# Substitutions in a minibinder against a cupin type-2 domain-containing protein

The site on this cupin type-2 domain-containing protein poses a mixed chemical problem. Its strands and loops set valine and isoleucine side chains among serines, charged groups and exposed backbone, so a binder must cover nonpolar surface while accommodating polar neighbours.

Target sequence: MSFIDTEKLEKEMFKGAKARFVHSENMTLSLWRFEAGAELPAHSHPHEQMTKLLSGVFELTVGDEVKVMTLSDVAMIPSGVEHKGRAISDCEMLDVFYPVREDYR

Starting binder, 90 residues: GFLKNKTPKEIYDIAALAFAARVGKLKRAKSRKRKKELLDSDERWVKEQKKQYSKNFKEKIISEEAYERLQRIFKVMDDIIKDRYKAYGF

Predicted complex (target, then binder):
């Protein structure tokens, strides 16, 4: 099927954070909702990642770099680089991963 | 006033965006002296925002829902400011 209805895919990942996941053969797309004050714990993974803020204001730390992102920002997170964050407001974010995040299946 | 005809979401989004702009300016500052000036100013700004929105809540200009959300946002702002003081060695 070329079209995926994501409406019923949402699940709580941790306190204040919910996500939906869509997987192709080679890539994963995730759609995140963060409540204001939610924290994304420091973590890393072998998948490279792009993160687009769709709404709100989110502080993201990628390695040694920290930025309070706005809607004009896209973050590039290379393979293995530790990252963490916190939502200053309610946020929606789009993540794209390569290769596919099998651990999200 | 400024908050007239704004939804709760618009109110707390405005506060968050203003803070983001301030932290962006802080990040771009080139000297340690200038970073301290901006960070001290940002700390005072957050304190004044808390005071103004508390007044707005007591005067029923903003809802309990908006005020509760603002309190969570201000907590994050405080934590970010504290982390910047530490990171810059102040």
């Amino acid at each position: 099927m070329s079209f995926i209805d994501t409406e019923k895919l949402e699940k709580e990942m941790f306190k204040g954070a919910k996500a939906r996941f869509v997987h192709s053969e080679n890539m994963t797309l995730s759609l995140w909702r963060f409540e204001a004050g939610a924290e994304l714990p420091a973590h890393s993974h072998p998948h490279e990642q792009m993160t687009k803020l769709l709404s709100g204001v989110f502080e993201l730390t990628v390695g040694d770099e920290v930025k309070v992102m706005t809607l004009s920002d896209v973050a590039m997170i290379p393979s293995g680089v530790e990252h963490k964050g916190r939502a200053i407001s309610d946020c929606e974010m789009l993540d794209v991963f390569y290769p596919v995040r099998e651990d999200y299946r | 006033g400024f908050l007239k005809n704004k939804t709760p979401k618009e109110i707390y989004d405005i506060a968050a965006l203003a803070f983001a702009a301030r932290v962006g300016k802080l990040k771009r500052a080139k000297s340690r002296k200038r970073k301290k000036e901006l960070l001290d100013s940002d700390e005072r700004w957050v304190k004044e925002q808390k005071k103004q929105y508390s007044k707005n809540f007591k005067e029923k200009i903003i809802s309990e829902e908006a005020y509760e959300r603002l309190q969570r946002i201000f907590k994050v702002m405080d934590d970010i400011i504290k982390d910047r003081y530490k990171a810059y060695g102040f």

The binder meets the site with helices 1 and 3. All structures and outcomes here are computed, and none has been checked by experiment. Each design makes one substitution in the baseline, the best binder so far.

1. Tyr12 to Gln replaces a helix 1 ring that hydrogen-bonds to target Asp90. The substitution is predicted to be strongly stabilizing for binding and becomes the baseline. Gln12 lies against target Ser89 and bonds to both side chain and backbone of Asp90. Binder Lys9 gains hydrogen bonds to target Ser55 and the Asp90 backbone, and binder Asp13 gains one to target Ser89. Removing the ring may let this whole stretch of helix settle.

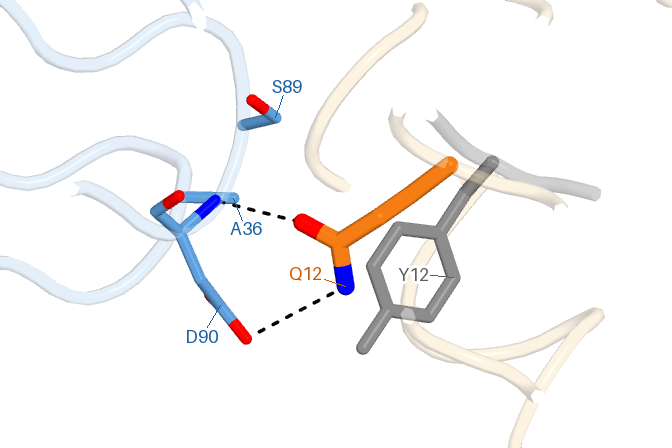
Tyr12 to Gln, with the old side chain gray, the new one orange, and target Ala36, Ser89 and Asp90 blue. In every panel, a dashed line is a polar contact in that particular model; the description keeps to bonds found in a majority of the models.

2. Arg84 to Lys alters a helix 3 residue that pairs with target Glu59, rests on Val66 and sits near the like-charged Arg86. The modelled interaction suffers, and the baseline stays. Lysine keeps the charge but only grazes Glu59 and Val66, although those weakened contacts need not be the cause.

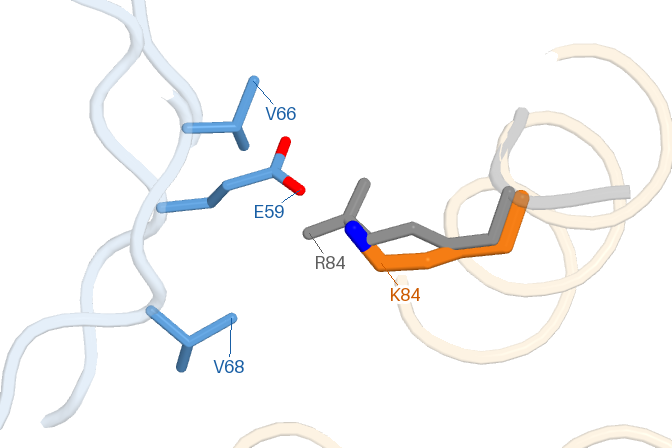
Arg84 to Lys beside target Glu59, Val66 and Val68.

3. Arg69 to Lys changes the helix 3 residue salt-bridged to target Asp90. Predicted affinity increases, and this design becomes the baseline. Lysine keeps the bridge and also packs against Asp90, suggesting that the slimmer cation fits more closely.

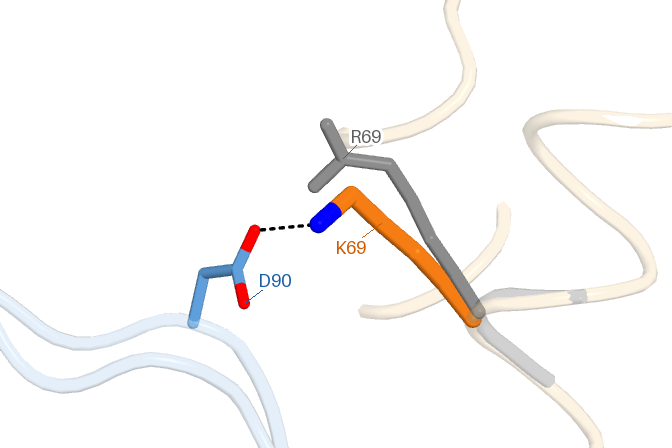
Arg69 to Lys beside target Asp90.

4. Ala16 to Leu enlarges a helix 1 side chain resting on target Val57. The variant is expected to bind far more weakly than the baseline. Leucine reaches target Ile88 and Ser89 as well, but binder Lys9 loses both hydrogen bonds and binder Gln12 loses its bond to the target backbone. The extra bulk probably props the helix away.

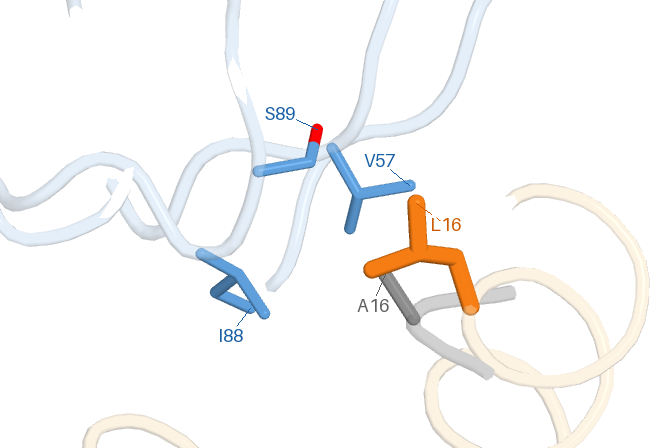
Ala16 to Leu beside target Val57, Ile88 and Ser89.

5. Gln12 to Tyr restores the original residue in place of an amide bonded twice to target Asp90. In short, the prediction is much worse. Tyrosine keeps one bond, but binder Lys9 loses the Asp90 backbone, Asp13 its bond to target Ser89, and Arg72 a salt bridge to target Glu35. The ring seems to unsettle its surroundings.

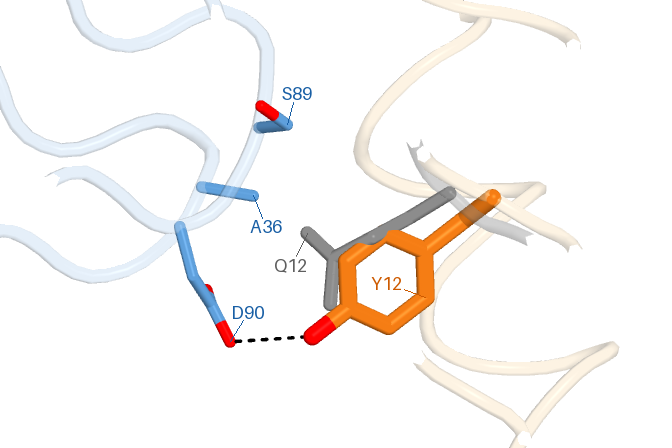
Gln12 to Tyr beside target Ala36, Ser89 and Asp90.

6. Leu17 to Arg puts a charge where helix 1 covers target Val57 and Thr70. Computed affinity is reduced. Arginine hardly reaches Val57, and the binder loses a bond from Gln12 to target Asp90 along with its Arg72 salt bridge. This patch probably prefers a nonpolar cover.

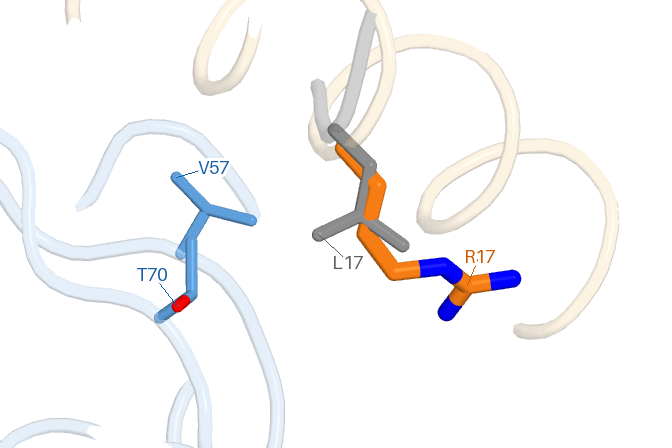
Leu17 to Arg beside target Val57 and Thr70.

7. Lys9 to Tyr replaces the helix 1 amine that bonds to target Ser55 and the Asp90 backbone. The model finds this strongly destabilizing for binding. Tyrosine leans on Asp90 without making either bond, and binder Asp13 loses its bond to target Ser89. A rigid ring presumably cannot place a donor where flexible lysine can.

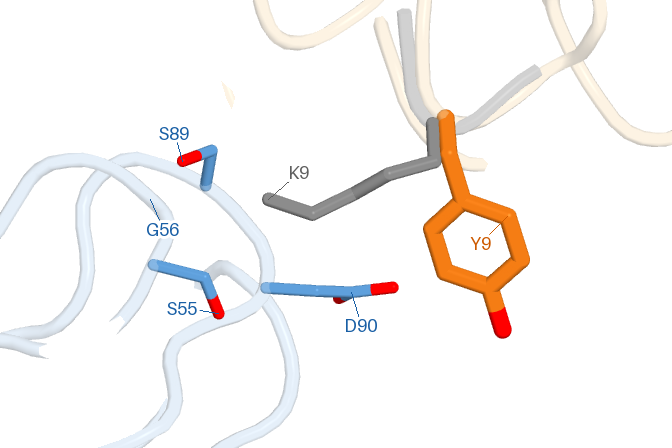
Lys9 to Tyr beside target Ser55, Gly56, Ser89 and Asp90.

8. Ile73 to Ser shrinks a helix 3 side chain lying against target Ile88 and Ser89. The predicted interaction benefits, giving a new baseline. Serine hydrogen-bonds to the Ile88 backbone, binder Met77 comes to rest on Ile88, and binder Arg72 trades its salt bridge for contact with target Ala36. A small hydroxyl side chain may both satisfy the backbone and let its neighbours approach.

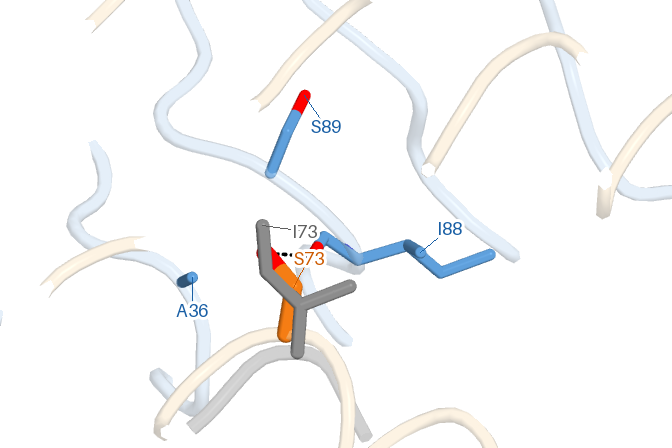
Ile73 to Ser beside target Ala36, Ile88 and Ser89.

9. Arg72 to Leu removes the charge from the helix 3 residue now touching target Ala36. Predicted affinity is roughly maintained, and the baseline stands. Leucine makes the same contact, which apparently needs only some aliphatic surface.

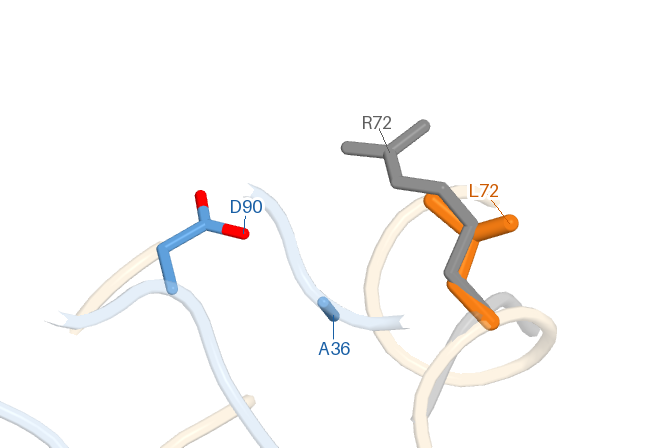
Arg72 to Leu beside target Ala36 and Asp90.

10. Ile80 to Val trims a helix 3 residue packed against target Glu59, Arg86 and Ile88. Binding is expected to be on par with the baseline, which is retained. Valine only skims all three, and binder Ala20 loses contact with target Val68, so somewhat looser packing seems tolerable here.

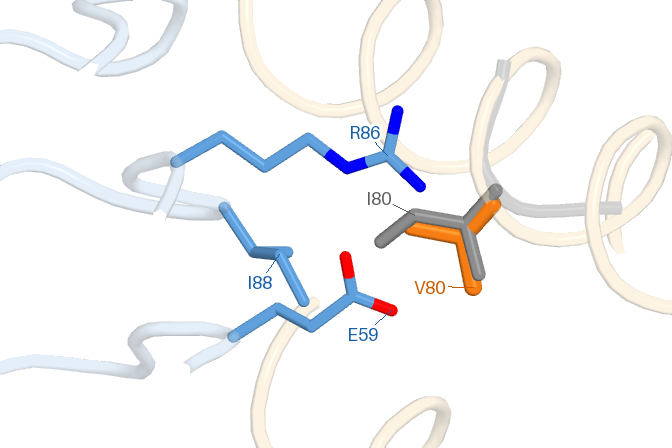
Ile80 to Val beside target Glu59, Arg86 and Ile88.

11. Asp83 to Tyr replaces the helix 3 carboxylate paired with target Arg86. In a word, the prediction is worse. Tyrosine scarcely meets Arg86. Binder Arg84 is no longer close to that like charge, but any relief probably fails to repay the lost salt bridge.

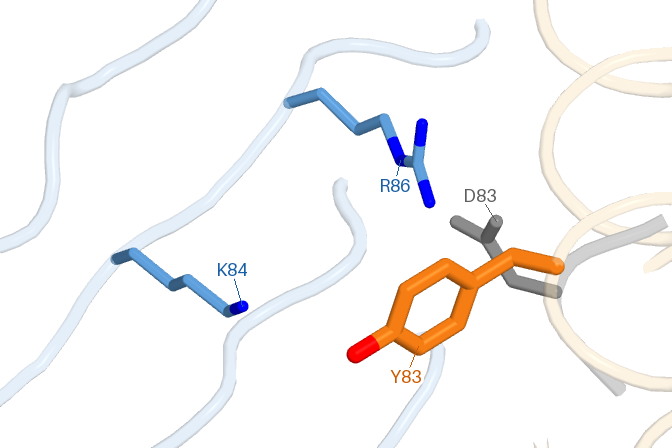
Asp83 to Tyr beside target Lys84 and Arg86.

12. Ala16 to Glu exchanges the methyl on target Val57 for a longer, acidic side chain. Predicted affinity is sharply reduced. The binder cannot be placed reliably, so there are no new contacts to interpret. Crowding and the cost of burying a charge are both plausible causes.

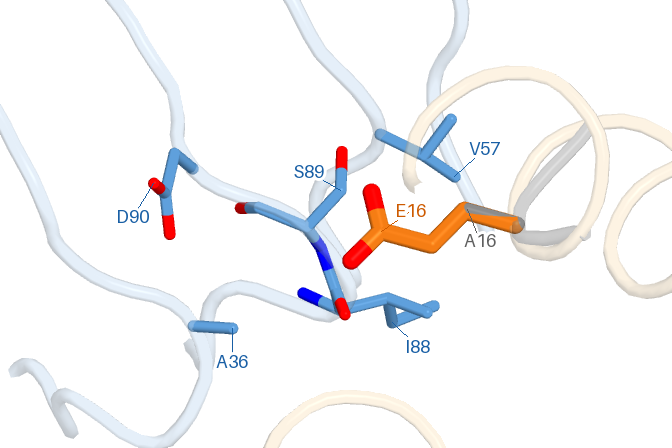
Ala16 to Glu, laid onto the baseline's pose, with target Ala36, Val57, Ile88, Ser89 and Asp90.

13. Gln12 to Phe puts a nonpolar ring where the amide touches target Ser89 and bonds to Asp90. The computed effect on binding is strongly destabilizing. Phenylalanine touches both without hydrogen bonding, while binder Lys9 stops packing against Asp90 and binder Asp13 loses its bond to Ser89. The resemblance to tyrosine points to the ring itself.

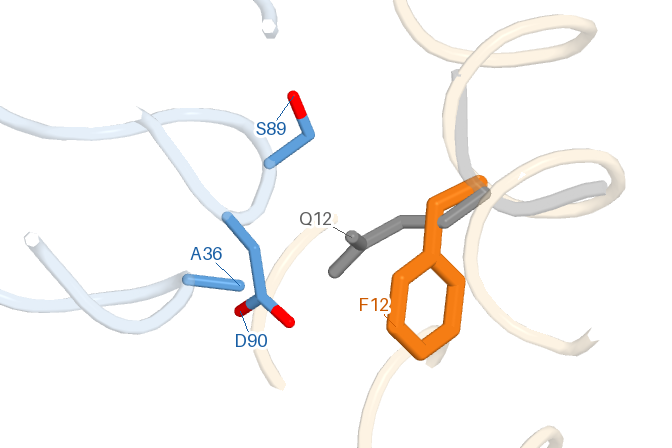
Gln12 to Phe beside target Ala36, Ser89 and Asp90.

14. Gln12 to Ala cuts that same amide, with its two bonds to target Asp90, back to a methyl. The modelled interaction is essentially unaffected, and glutamine stays. Alanine merely brushes target Ser89, and binder Lys9 loses its packing against Asp90, yet the hydrogen bonds from binder Lys9 and Asp13 survive. Glutamine's advantage over tyrosine therefore probably owes more to reduced bulk than to its own bonds.

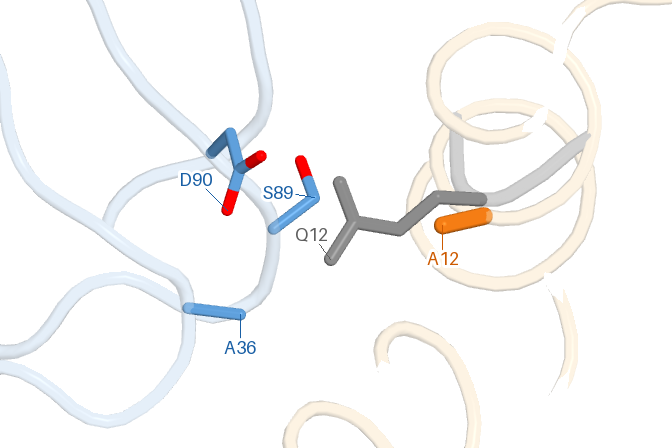
Gln12 to Ala beside target Ala36, Ser89 and Asp90.

15. Lys27 to Asp reverses the charge of a helix 1 residue bonded to the backbone of target Val66. Computed affinity holds about level, leaving the baseline in place. Aspartate makes only a glancing contact with Val66, suggesting that the bond contributes little.

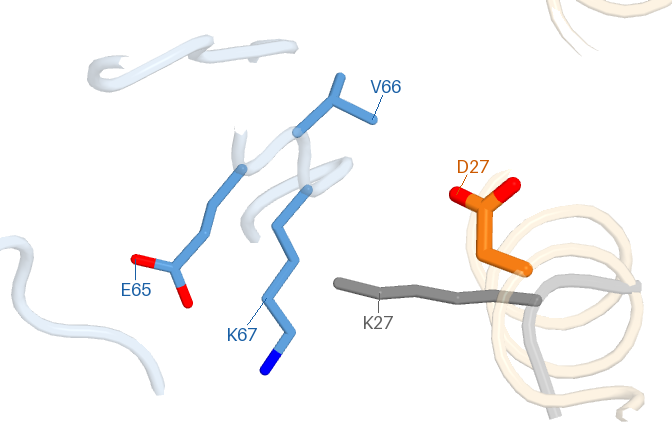
Lys27 to Asp beside target Glu65, Val66 and Lys67.

16. Lys27 to Arg offers the target's Val66 backbone a different cationic donor. The variant is expected to bind much like the baseline and is not carried forward. Arginine keeps the bond and packs against target Lys67, where charge repulsion may offset the added contact. Binder Ala20 also loses touch with target Val68.

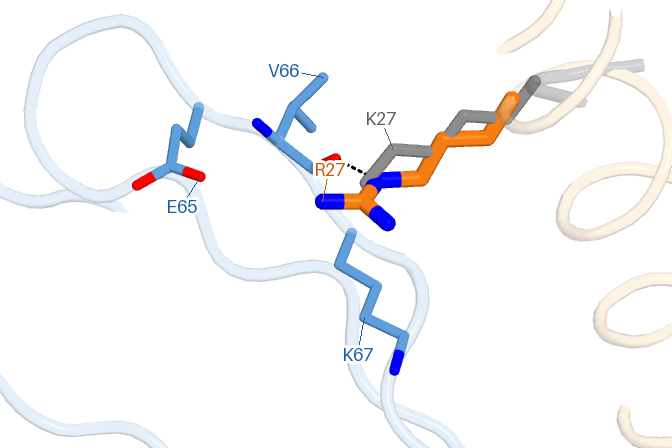
Lys27 to Arg beside target Glu65, Val66 and Lys67.

17. Arg84 to Asn puts a short, neutral amide in place of the residue that bridges to target Glu59 and rests on Val66, near Arg86. Predicted affinity is about unchanged, and arginine stays. Asparagine makes no persistent target contact, so the salt bridge looks dispensable. The contacts do not explain why lysine fares worse here.

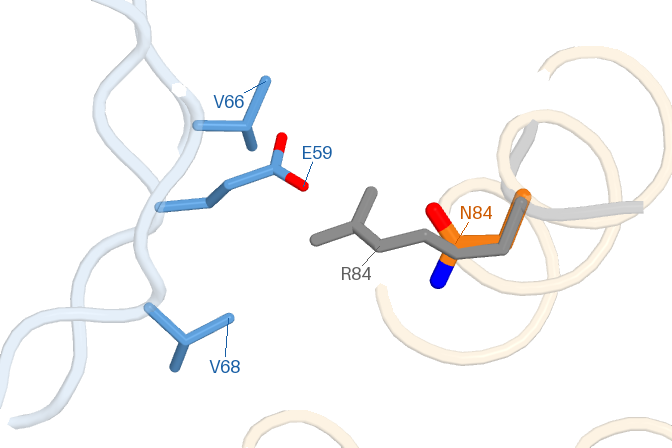
Arg84 to Asn beside target Glu59, Val66 and Val68.

18. Ser73 to His replaces the hydroxyl bonded to the backbone of target Ile88. Put briefly, the prediction is far worse. Histidine rests on Ile88 without that bond, and at target Asp90 the binder loses Lys9 packing and one Gln12 hydrogen bond. A ring here may shift the binder enough to disturb the other helix.

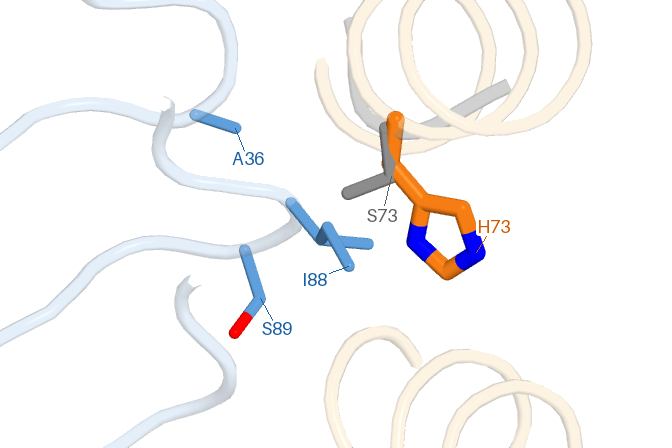
Ser73 to His beside target Ala36, Ile88 and Ser89.

19. Gln12 to Arg brings a positive charge to the position touching target Ser89 and bonded to Asp90. The substitution is predicted to destabilize binding. Arginine forms a salt bridge with Asp90, binder Lys69 gains packing there, and binder Arg72 regains its bridge to target Glu35. However, binder Lys9 and Leu17 lose their packing against target Asp90 and Thr70, respectively. The long side chain probably costs more in the seating of helix 1 than its charge returns.

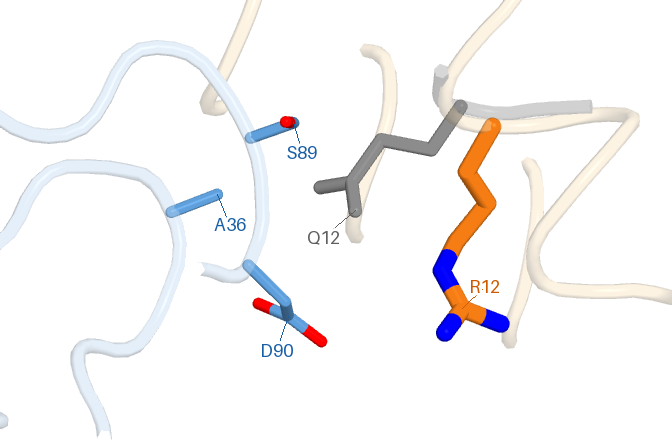
Gln12 to Arg beside target Ala36, Ser89 and Asp90.

The best overall is design 8, which combines Tyr12 to Gln, Arg69 to Lys and Ile73 to Ser. Its interface is modelled with confidence, and it is predicted to bind far better than the starting binder.

Final sequence: GFLKNKTPKEIQDIAALAFAARVGKLKRAKSRKRKKELLDSDERWVKEQKKQYSKNFKEKIISEEAYEKLQRSFKVMDDIIKDRYKAYGF

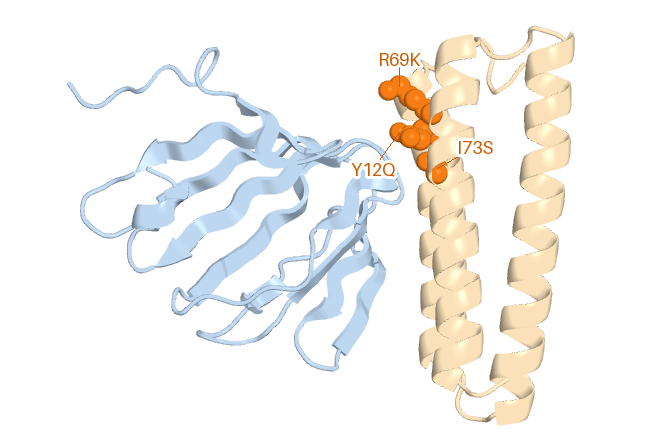
The final complex, with the target pale blue, the binder pale orange and the side chains that differ from the start as orange spheres.

The predictions favor a binder that sits close against the target loop from Ile88 to Asp90. On the binder, that means glutamine or alanine at 12, alanine at 16 and a small hydrogen-bonding serine at 73. Around them, binder Lys9 bonds to target Ser55 and the Asp90 backbone, and lysine is preferred over arginine at 69 for the salt bridge to Asp90. Further along, the predictions favor nonpolar leucine at 17 over target Val57, and aspartate at 83 facing target Arg86.

Binder Phe19, Val76 and Met77 cover target Ile88, and binder Ala20 and Val23 cover target Val68, though none of these is varied, nor is binder Asp13. Binder positions 27, 72 and 80 tolerate the substitutions tried, and 84 accepts asparagine but not lysine. The main things to avoid are rings at 9, 12, 73 and 83, arginine at 12 or 17, and larger side chains at 16. In these models, a new contact is seldom worth having if it disturbs the hydrogen bonds and packing of its neighbours.